Researcher: The target is a winged helix-turn-helix transcriptional regulator from Actinomycetota, possibly just one domain: MTDDALERVGTALADPTRRRILLVLLDRGAYPAELADALGAGRTNISNHLACLRGCGLVRATREGRQVRYELSSPRLAHALADLIDLELEVEQHHNDLDGRG

The starting binder is a nanobody: EVKLVESGGGLVQPGGSLRLSCAASGSSRIPLNMGWYRQTPGKQRDLVADILLLDITKYGDSVKGRFTISRDNTKNTVYLQMNSLKPEDTAVYYCYGKRGKYEEYWGQGTQVTVSS

Co-folded model of the target and the binder:
Amino acid sequence: MTDDALERVGTALADPTRRRILLVLLDRGAYPAELADALGAGRTNISNHLACLRGCGLVRATREGRQVRYELSSPRLAHALADLIDLELEVEQHHNDLDGRG
Amino acid sequence: EVKLVESGGGLVQPGGSLRLSCAASGSSRIPLNMGWYRQTPGKQRDLVADILLLDITKYGDSVKGRFTISRDNTKNTVYLQMNSLKPEDTAVYYCYGKRGKYEEYWGQGTQVTVSS
């Protein structure tokens, strides 16, 4: 199905913690402990989100001894994320109120 | 072409302060993450500080507690406040910027000299 990738990416990006993980990994690869420290989040919460991101194909894991280093799965994804960050969206005022996500 | 322009370097006495600025300008691909490295002659560039989109910061061990990095996204400018300066802080300070790990940009450097 040609839109499966879009659905996986959309679902991954909907969660604030997964977005924050991706923004750090956009700059550099990282271990889960580093992500937890940088984002002020619990280690288990970060590991669960990393598992989701890996399952969706957005990050890859490389074993380095006892640690696992995560990074974005491809340069194409990195460029796409950077371009999405540059978007200027004109959102109608009452739309955010109706979504309840604020 | 993205351009990084440093300013604020100079000569200062030990214990003094300086504030470095680095403004990013150019095409629509303005850096997302910015920071500072420094270099003394004959040595490699060392991380001084960087700041990411979520205001996540990292400092080199020798400057923690004395230097503070900040940014003004409306001016695409990063600042390095350097307090309690020591002679060993003497170096050329380079601004750098990234749009992720595959696109890096560097300024020309500004000299900071800490001497009596």

Numbering is sequential along each chain, with no antibody scheme. How does the binder sit?

Modeller: All structures and outcomes here are computed, not measured. In the binder's CDR1, R29 pairs with target D83, L32 rests against A82 and I85, and N33 hydrogen-bonds to D27. CDR2 lays hydrophobic side chains over target R20, L23, D27, A38 and I85. In CDR3, K98 forms a salt bridge with target D27, R99 with D83 and D86, and K101 with E71, while Y102 and E103 cover target P75, A78 and H79.

Researcher: What happens with L32V in CDR1 and G100N in CDR3?

Modeller: This variant outperforms the start in silico and becomes the parent, the design that further swaps build on. The shorter V32 trades target A82 and I85 for L26. Where glycine only grazed the surface, N100 lies against target L26 and A78 and hydrogen-bonds to H79. Nearby, binder I30 and R99 gain hydrogen bonds, while R29 and D50 lose salt bridges. Either swap could be responsible.

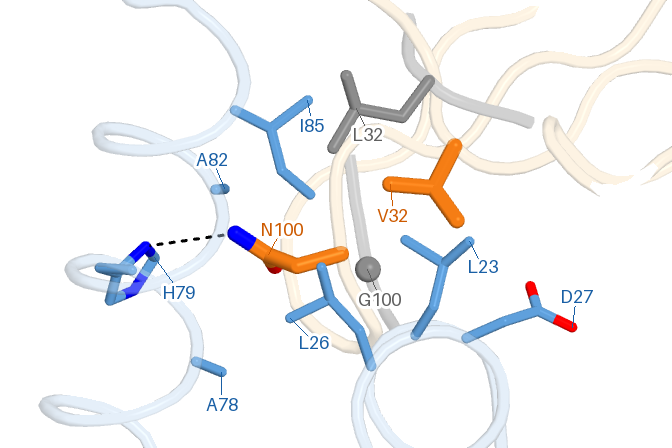
L32V and G100N near target L26, A78 and H79, with old side chains gray, new ones orange and target residues blue. Here and below, any dashes link polar atoms that lie close in one sampled model; some don't hold up in repeat predictions, and the text doesn't count them.

Researcher: And Y102F, in CDR3?

Modeller: It underperforms the parent in silico. Both rings sit on target P75 and A78, so the contacts don't explain the difference, though the tyrosine hydroxyl seems to matter.

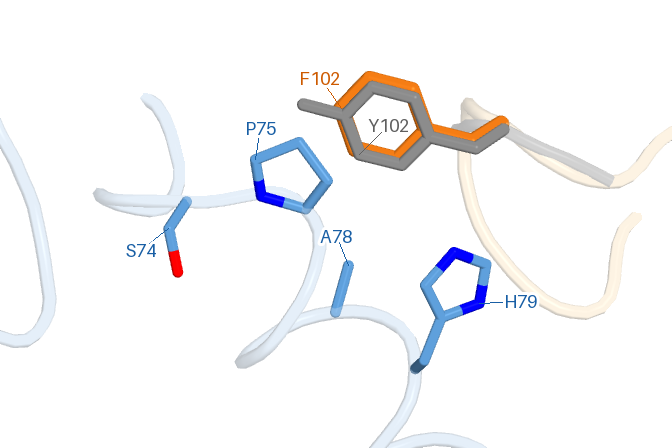
Y102F beside target P75 and A78.

Researcher: What about L53I in CDR2?

Modeller: In silico it ties with the parent, so L53 stays. Either isomer only brushes target L23 and I85, which may be why moving the branch matters little.

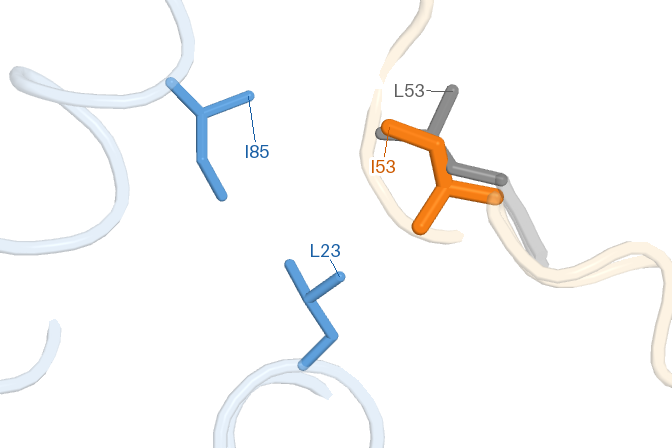
L53I near target L23 and I85.

Researcher: How does E103V in CDR3 fare?

Modeller: That variant underperforms in silico. Glutamate lies against target H79 and hydrogen-bonds to it, whereas valine hardly reaches it. The histidine appears to favor a longer, polar partner.

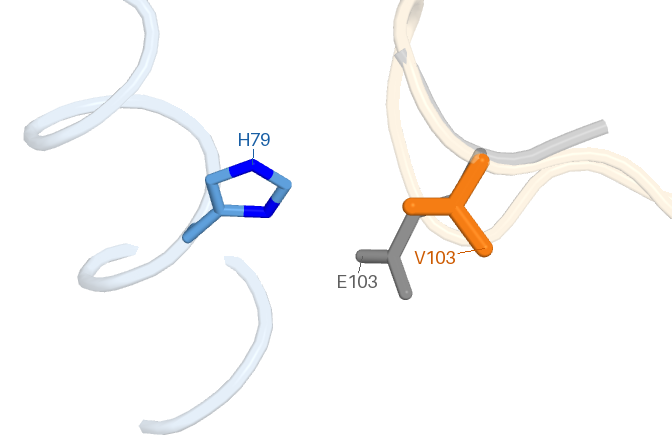
E103V beside target H79.

Researcher: Suppose V32D in CDR1 comes with L52I in CDR2.

Modeller: The pair underperforms badly in silico, with no reliable binding pose. In the parent, V32 meets target L26, and L52 meets V24 and D27. A carboxylate beside the target's hydrophobic L26 and acidic D27 is a plausible culprit, but L52I may contribute.

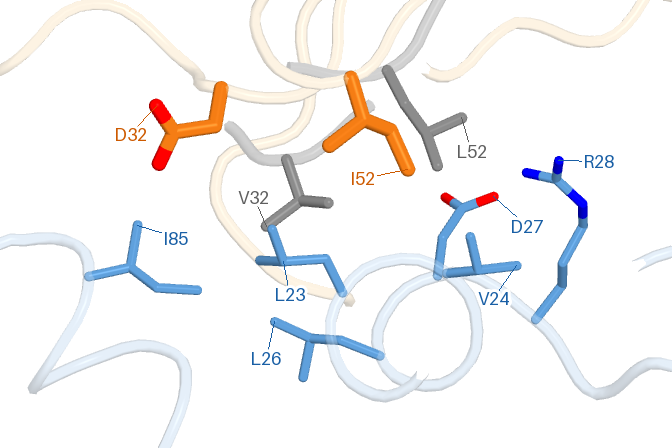
V32D and L52I near target V24, L26 and D27.

Researcher: What does L54I do in CDR2?

Modeller: It outperforms the parent in silico and is carried forward. Isoleucine touches target R20 and L23 just as leucine did, and binder V32 gains contact with target D27. Branching nearer the backbone may fit this helix better, although the local contacts show no clear cause.

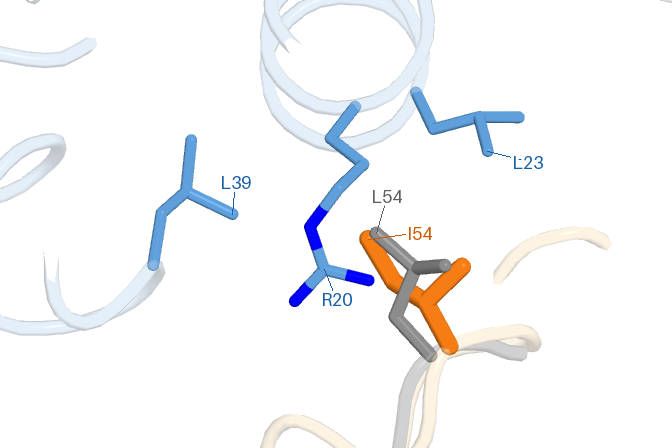
L54I beside target R20 and L23.

Researcher: Take L52E and I56F in CDR2, with Y102T in CDR3.

Modeller: Together they underperform by a wide margin in silico, and the binder cannot be placed with confidence. L52E would put an acid near target D27, I56F adds bulk at A38, and Y102T takes the ring off P75 and A78. Any of these could hurt.

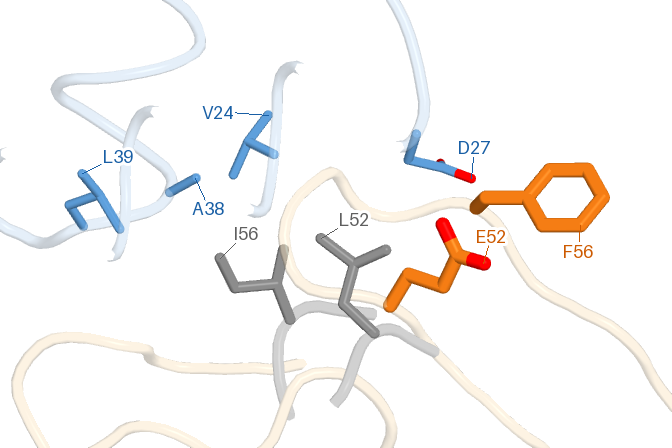
L52E and I56F near target V24, D27 and A38.

Researcher: What about threonines in CDR1 and CDR2, V32T and I56T?

Modeller: In silico, this underperforms the parent. T32 touches target I85 instead of L26 and D27. T56 stays on target A38 and adds a hydrogen bond to its backbone, but binder I54 loses L23, and N100 its bond to H79. The new polar contact apparently cannot offset those losses.

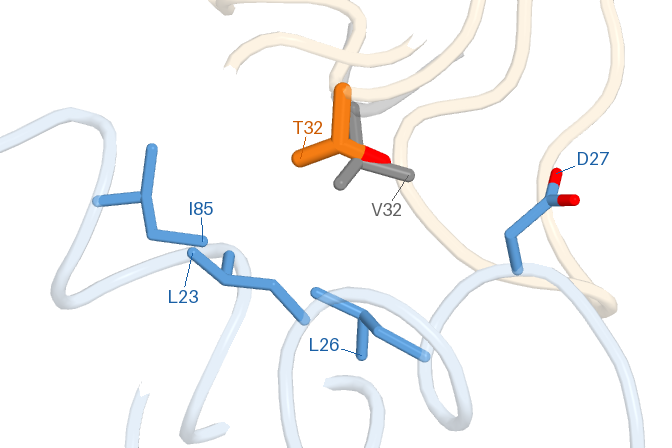
V32T among target L26, D27 and I85.

Researcher: And S28G and V32S in CDR1, plus I54V in CDR2?

Modeller: They underperform heavily in silico. Binder position 28 remains peripheral, S32 only skims target L26, and V54 no longer holds R20 or L23. All the side chains shrink, so lost hydrophobic packing is a likely explanation.

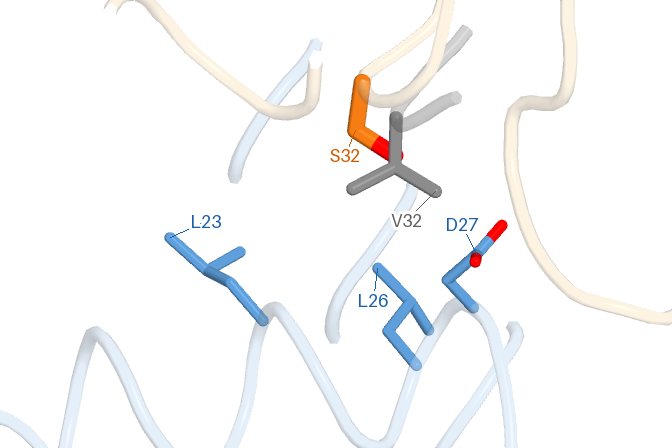
V32S near target L23, L26 and D27.

Researcher: How do R29Y in CDR1 and I54L in CDR2 compare?

Modeller: The variant greatly underperforms the parent in silico. Y29 leans on target D86 as arginine did, while the restored L54 keeps L23 but loses R20. Hydrogen bonds from binder R99 and E103 also disappear. Undoing L54I probably costs something, and the tyrosine may add to that.

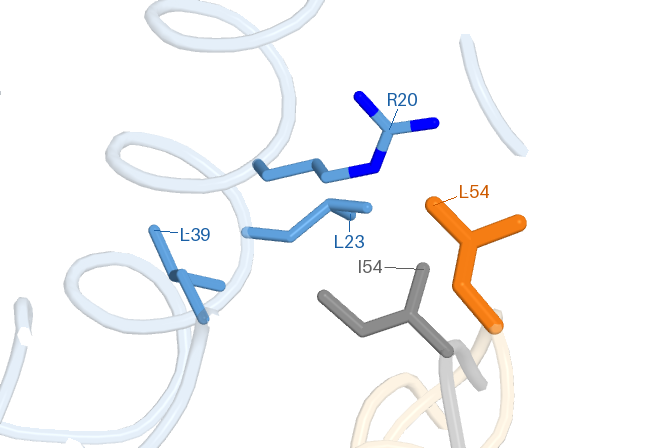
I54L beside target R20, L23 and L39.

Researcher: What comes of I30L in CDR1 with I56M in CDR2?

Modeller: This combination underperforms in silico. The longer M56 reaches target V24 as well as A38, and binder S28 and R29 gain hydrogen bonds. However, L30 gives up isoleucine's contact with target I85 and its backbone hydrogen bond to D86. That anchor may be worth more than the additions.

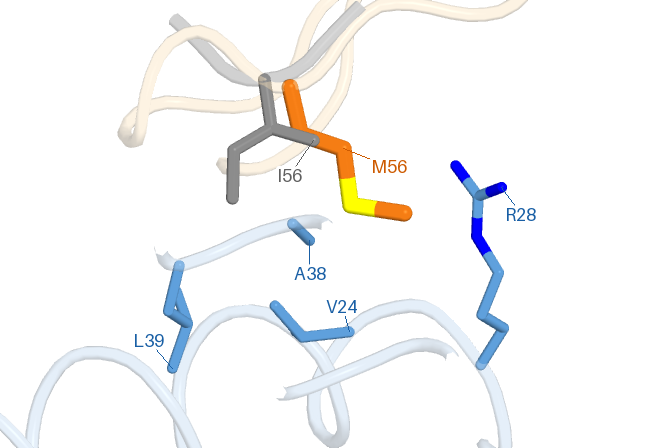
I56M near target V24 and A38.

Researcher: Consider a swap in each CDR: S28L, L53M and Y102I.

Modeller: In silico the result underperforms severely. L28 and M53 settle more closely against target E88 and I85, respectively, but I102 leaves P75 and A78, and binder N100 also loses A78. Extra packing elsewhere seems a poor substitute for the tyrosine, though its share is not isolated.

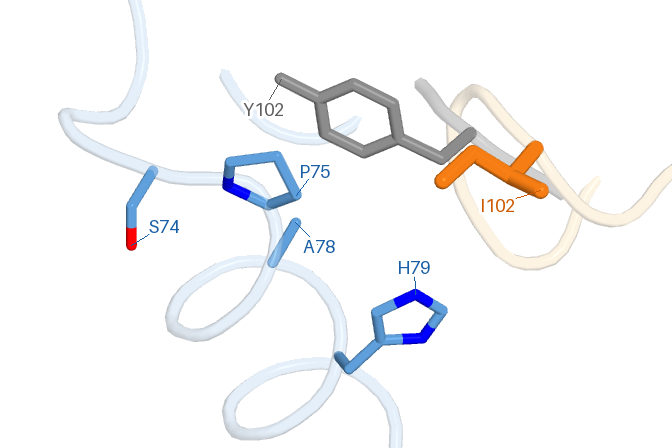
Y102I near target P75, A78 and H79.

Researcher: What about D50H in CDR2, with R99K and Y102D in CDR3?

Modeller: These underperform drastically in silico, leaving no trustworthy pose. In the parent, D50 pairs with target R28, Y102 covers P75 and A78, and R99 bridges D83 and D86 while bonding to the A82 backbone. The swaps could disturb all of these.

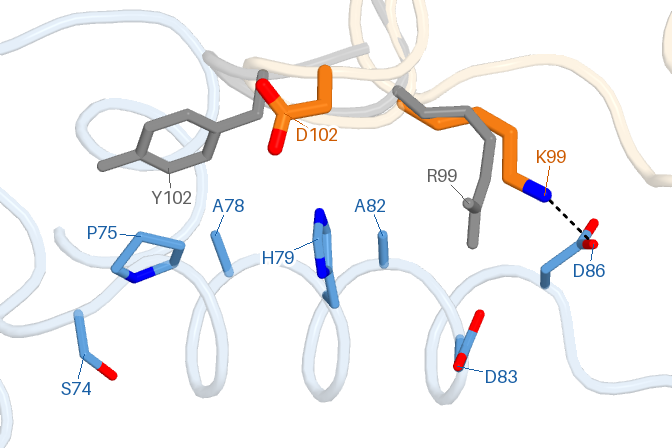
R99K and Y102D near target P75, A78, D83 and D86.

Researcher: And R99K with Y102H, leaving D50 alone?

Modeller: That also underperforms by a large margin in silico, again without a dependable pose, so CDR3 changes suffice for such a loss. Lysine keeps the charge but may lack the spread of hydrogen-bond donors needed here, and histidine is smaller and more polar than tyrosine. Their effects cannot be separated.

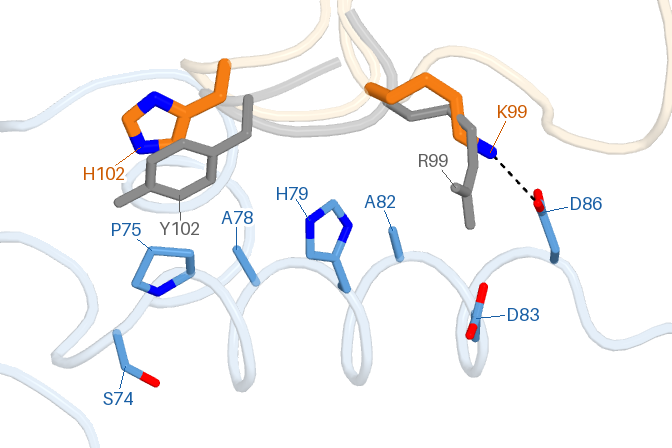
R99K and Y102H near target P75, A78, A82, D83 and D86.

Researcher: How about D50W in CDR2 with Y102I in CDR3?

Modeller: It underperforms the parent in silico. W50 replaces a salt bridge to target R28 with packing, I102 finds no lasting contact, and binder N100 loses target A78 and its bond to H79. The tyrosine may help seat its neighbours.

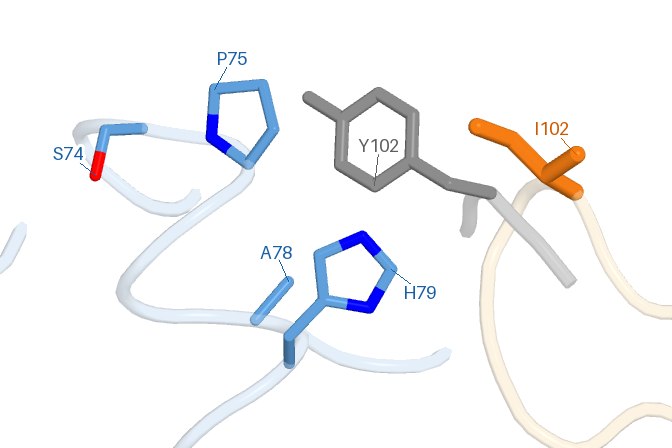
Y102I beside target P75, A78 and H79.

Researcher: What if charges change, with N33R in CDR1 and K98D in CDR3?

Modeller: The variant underperforms in silico. R33 forms a salt bridge with target D27 where asparagine made a hydrogen bond, but it approaches the target's positive R28. D98 loses lysine's bonds to D27 and sets acid against acid. Repulsion plausibly outweighs the new pairing.

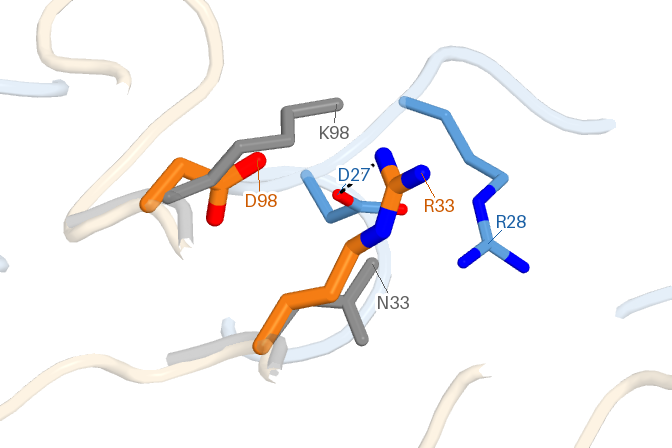
N33R and K98D beside target D27 and R28.

Researcher: And K101R with Y102M, both in CDR3?

Modeller: In silico these underperform the parent. R101 retains lysine's backbone bond to target L26 and salt bridge to E71, adding contact with D27 and R28. M102 comes away from target P75 and A78, and binder N100 and E103 lose their bonds to H79. The missing ring looks the likelier cause.

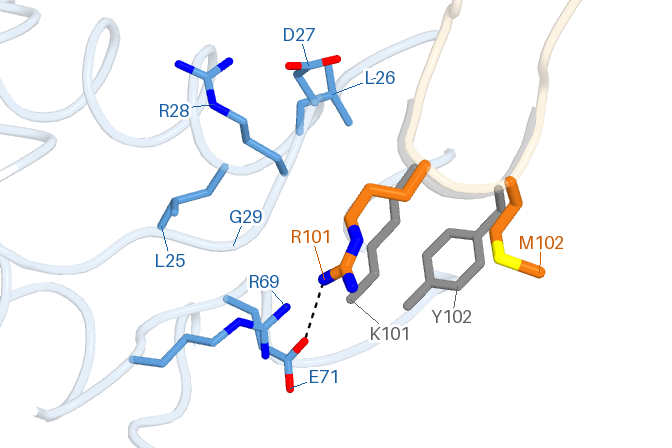
K101R and Y102M, with target L26, D27, R28 and E71.

Researcher: What about R29T and I30R in CDR1, with K101P in CDR3?

Modeller: This variant outperforms the parent in silico, and all its swaps are kept. R30 loses isoleucine's packing against target I85 but preserves the backbone bond to D86, adding a hydrogen bond to the L87 backbone and a salt bridge with E88. T29 largely withdraws from target D86, which binder S28 now bonds. P101 gives up lysine's links to target L26 and E71, but also removes a positive charge near R69. The reach of R30 may drive the gain, though no variant isolates it.

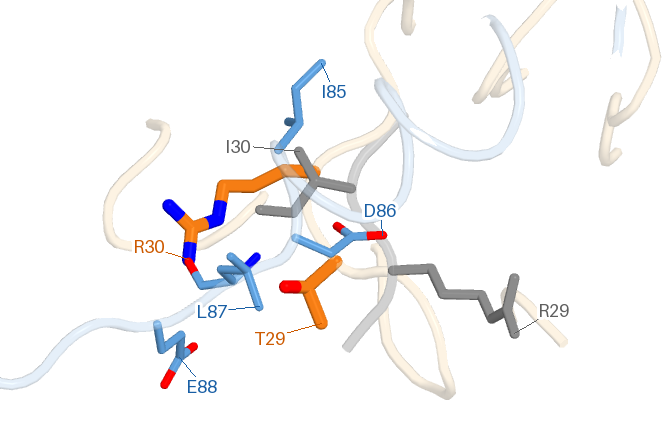
I30R and R29T near target D86, L87 and E88.

Researcher: Which design is best overall?

Modeller: That one, carrying R29T, I30R, L32V, L54I, G100N and K101P. It far outperforms the start in silico, and its interface is predicted with confidence: EVKLVESGGGLVQPGGSLRLSCAASGSSTRPVNMGWYRQTPGKQRDLVADILLIDITKYGDSVKGRFTISRDNTKNTVYLQMNSLKPEDTAVYYCYGKRNPYEEYWGQGTQVTVSS

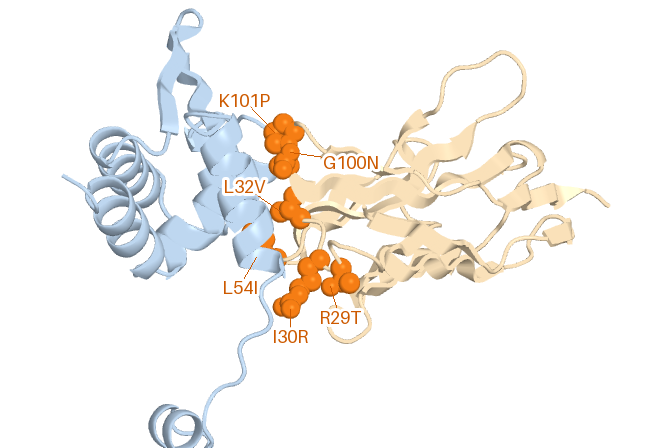
The final complex, with the target pale blue, the binder pale orange and side chains that differ from the start as orange spheres.

Researcher: So what does this target want from a binder?

Modeller: The predictions favor branched hydrophobic side chains along the target helix from R20 to D27, with binder V32 and I54 alongside the retained L52. They favor positive or hydrogen-bonding partners for the target's acids: binder N33 and K98 at D27, R99 at D83 and D86, and R30 at E88. Around target P75, A78 and H79, they favor binder Y102 flanked by polar N100 and E103.

Single swaps support I54, Y102 and E103, and show that binder position 53 tolerates isoleucine; the rest is inferred from contacts and combined swaps. On the binder, the predictions argue against polar residues at 32, a smaller side chain at 54, acids facing target D27, and replacing R99 or Y102. Added contacts elsewhere do not make up for losing these anchors in the modelled variants.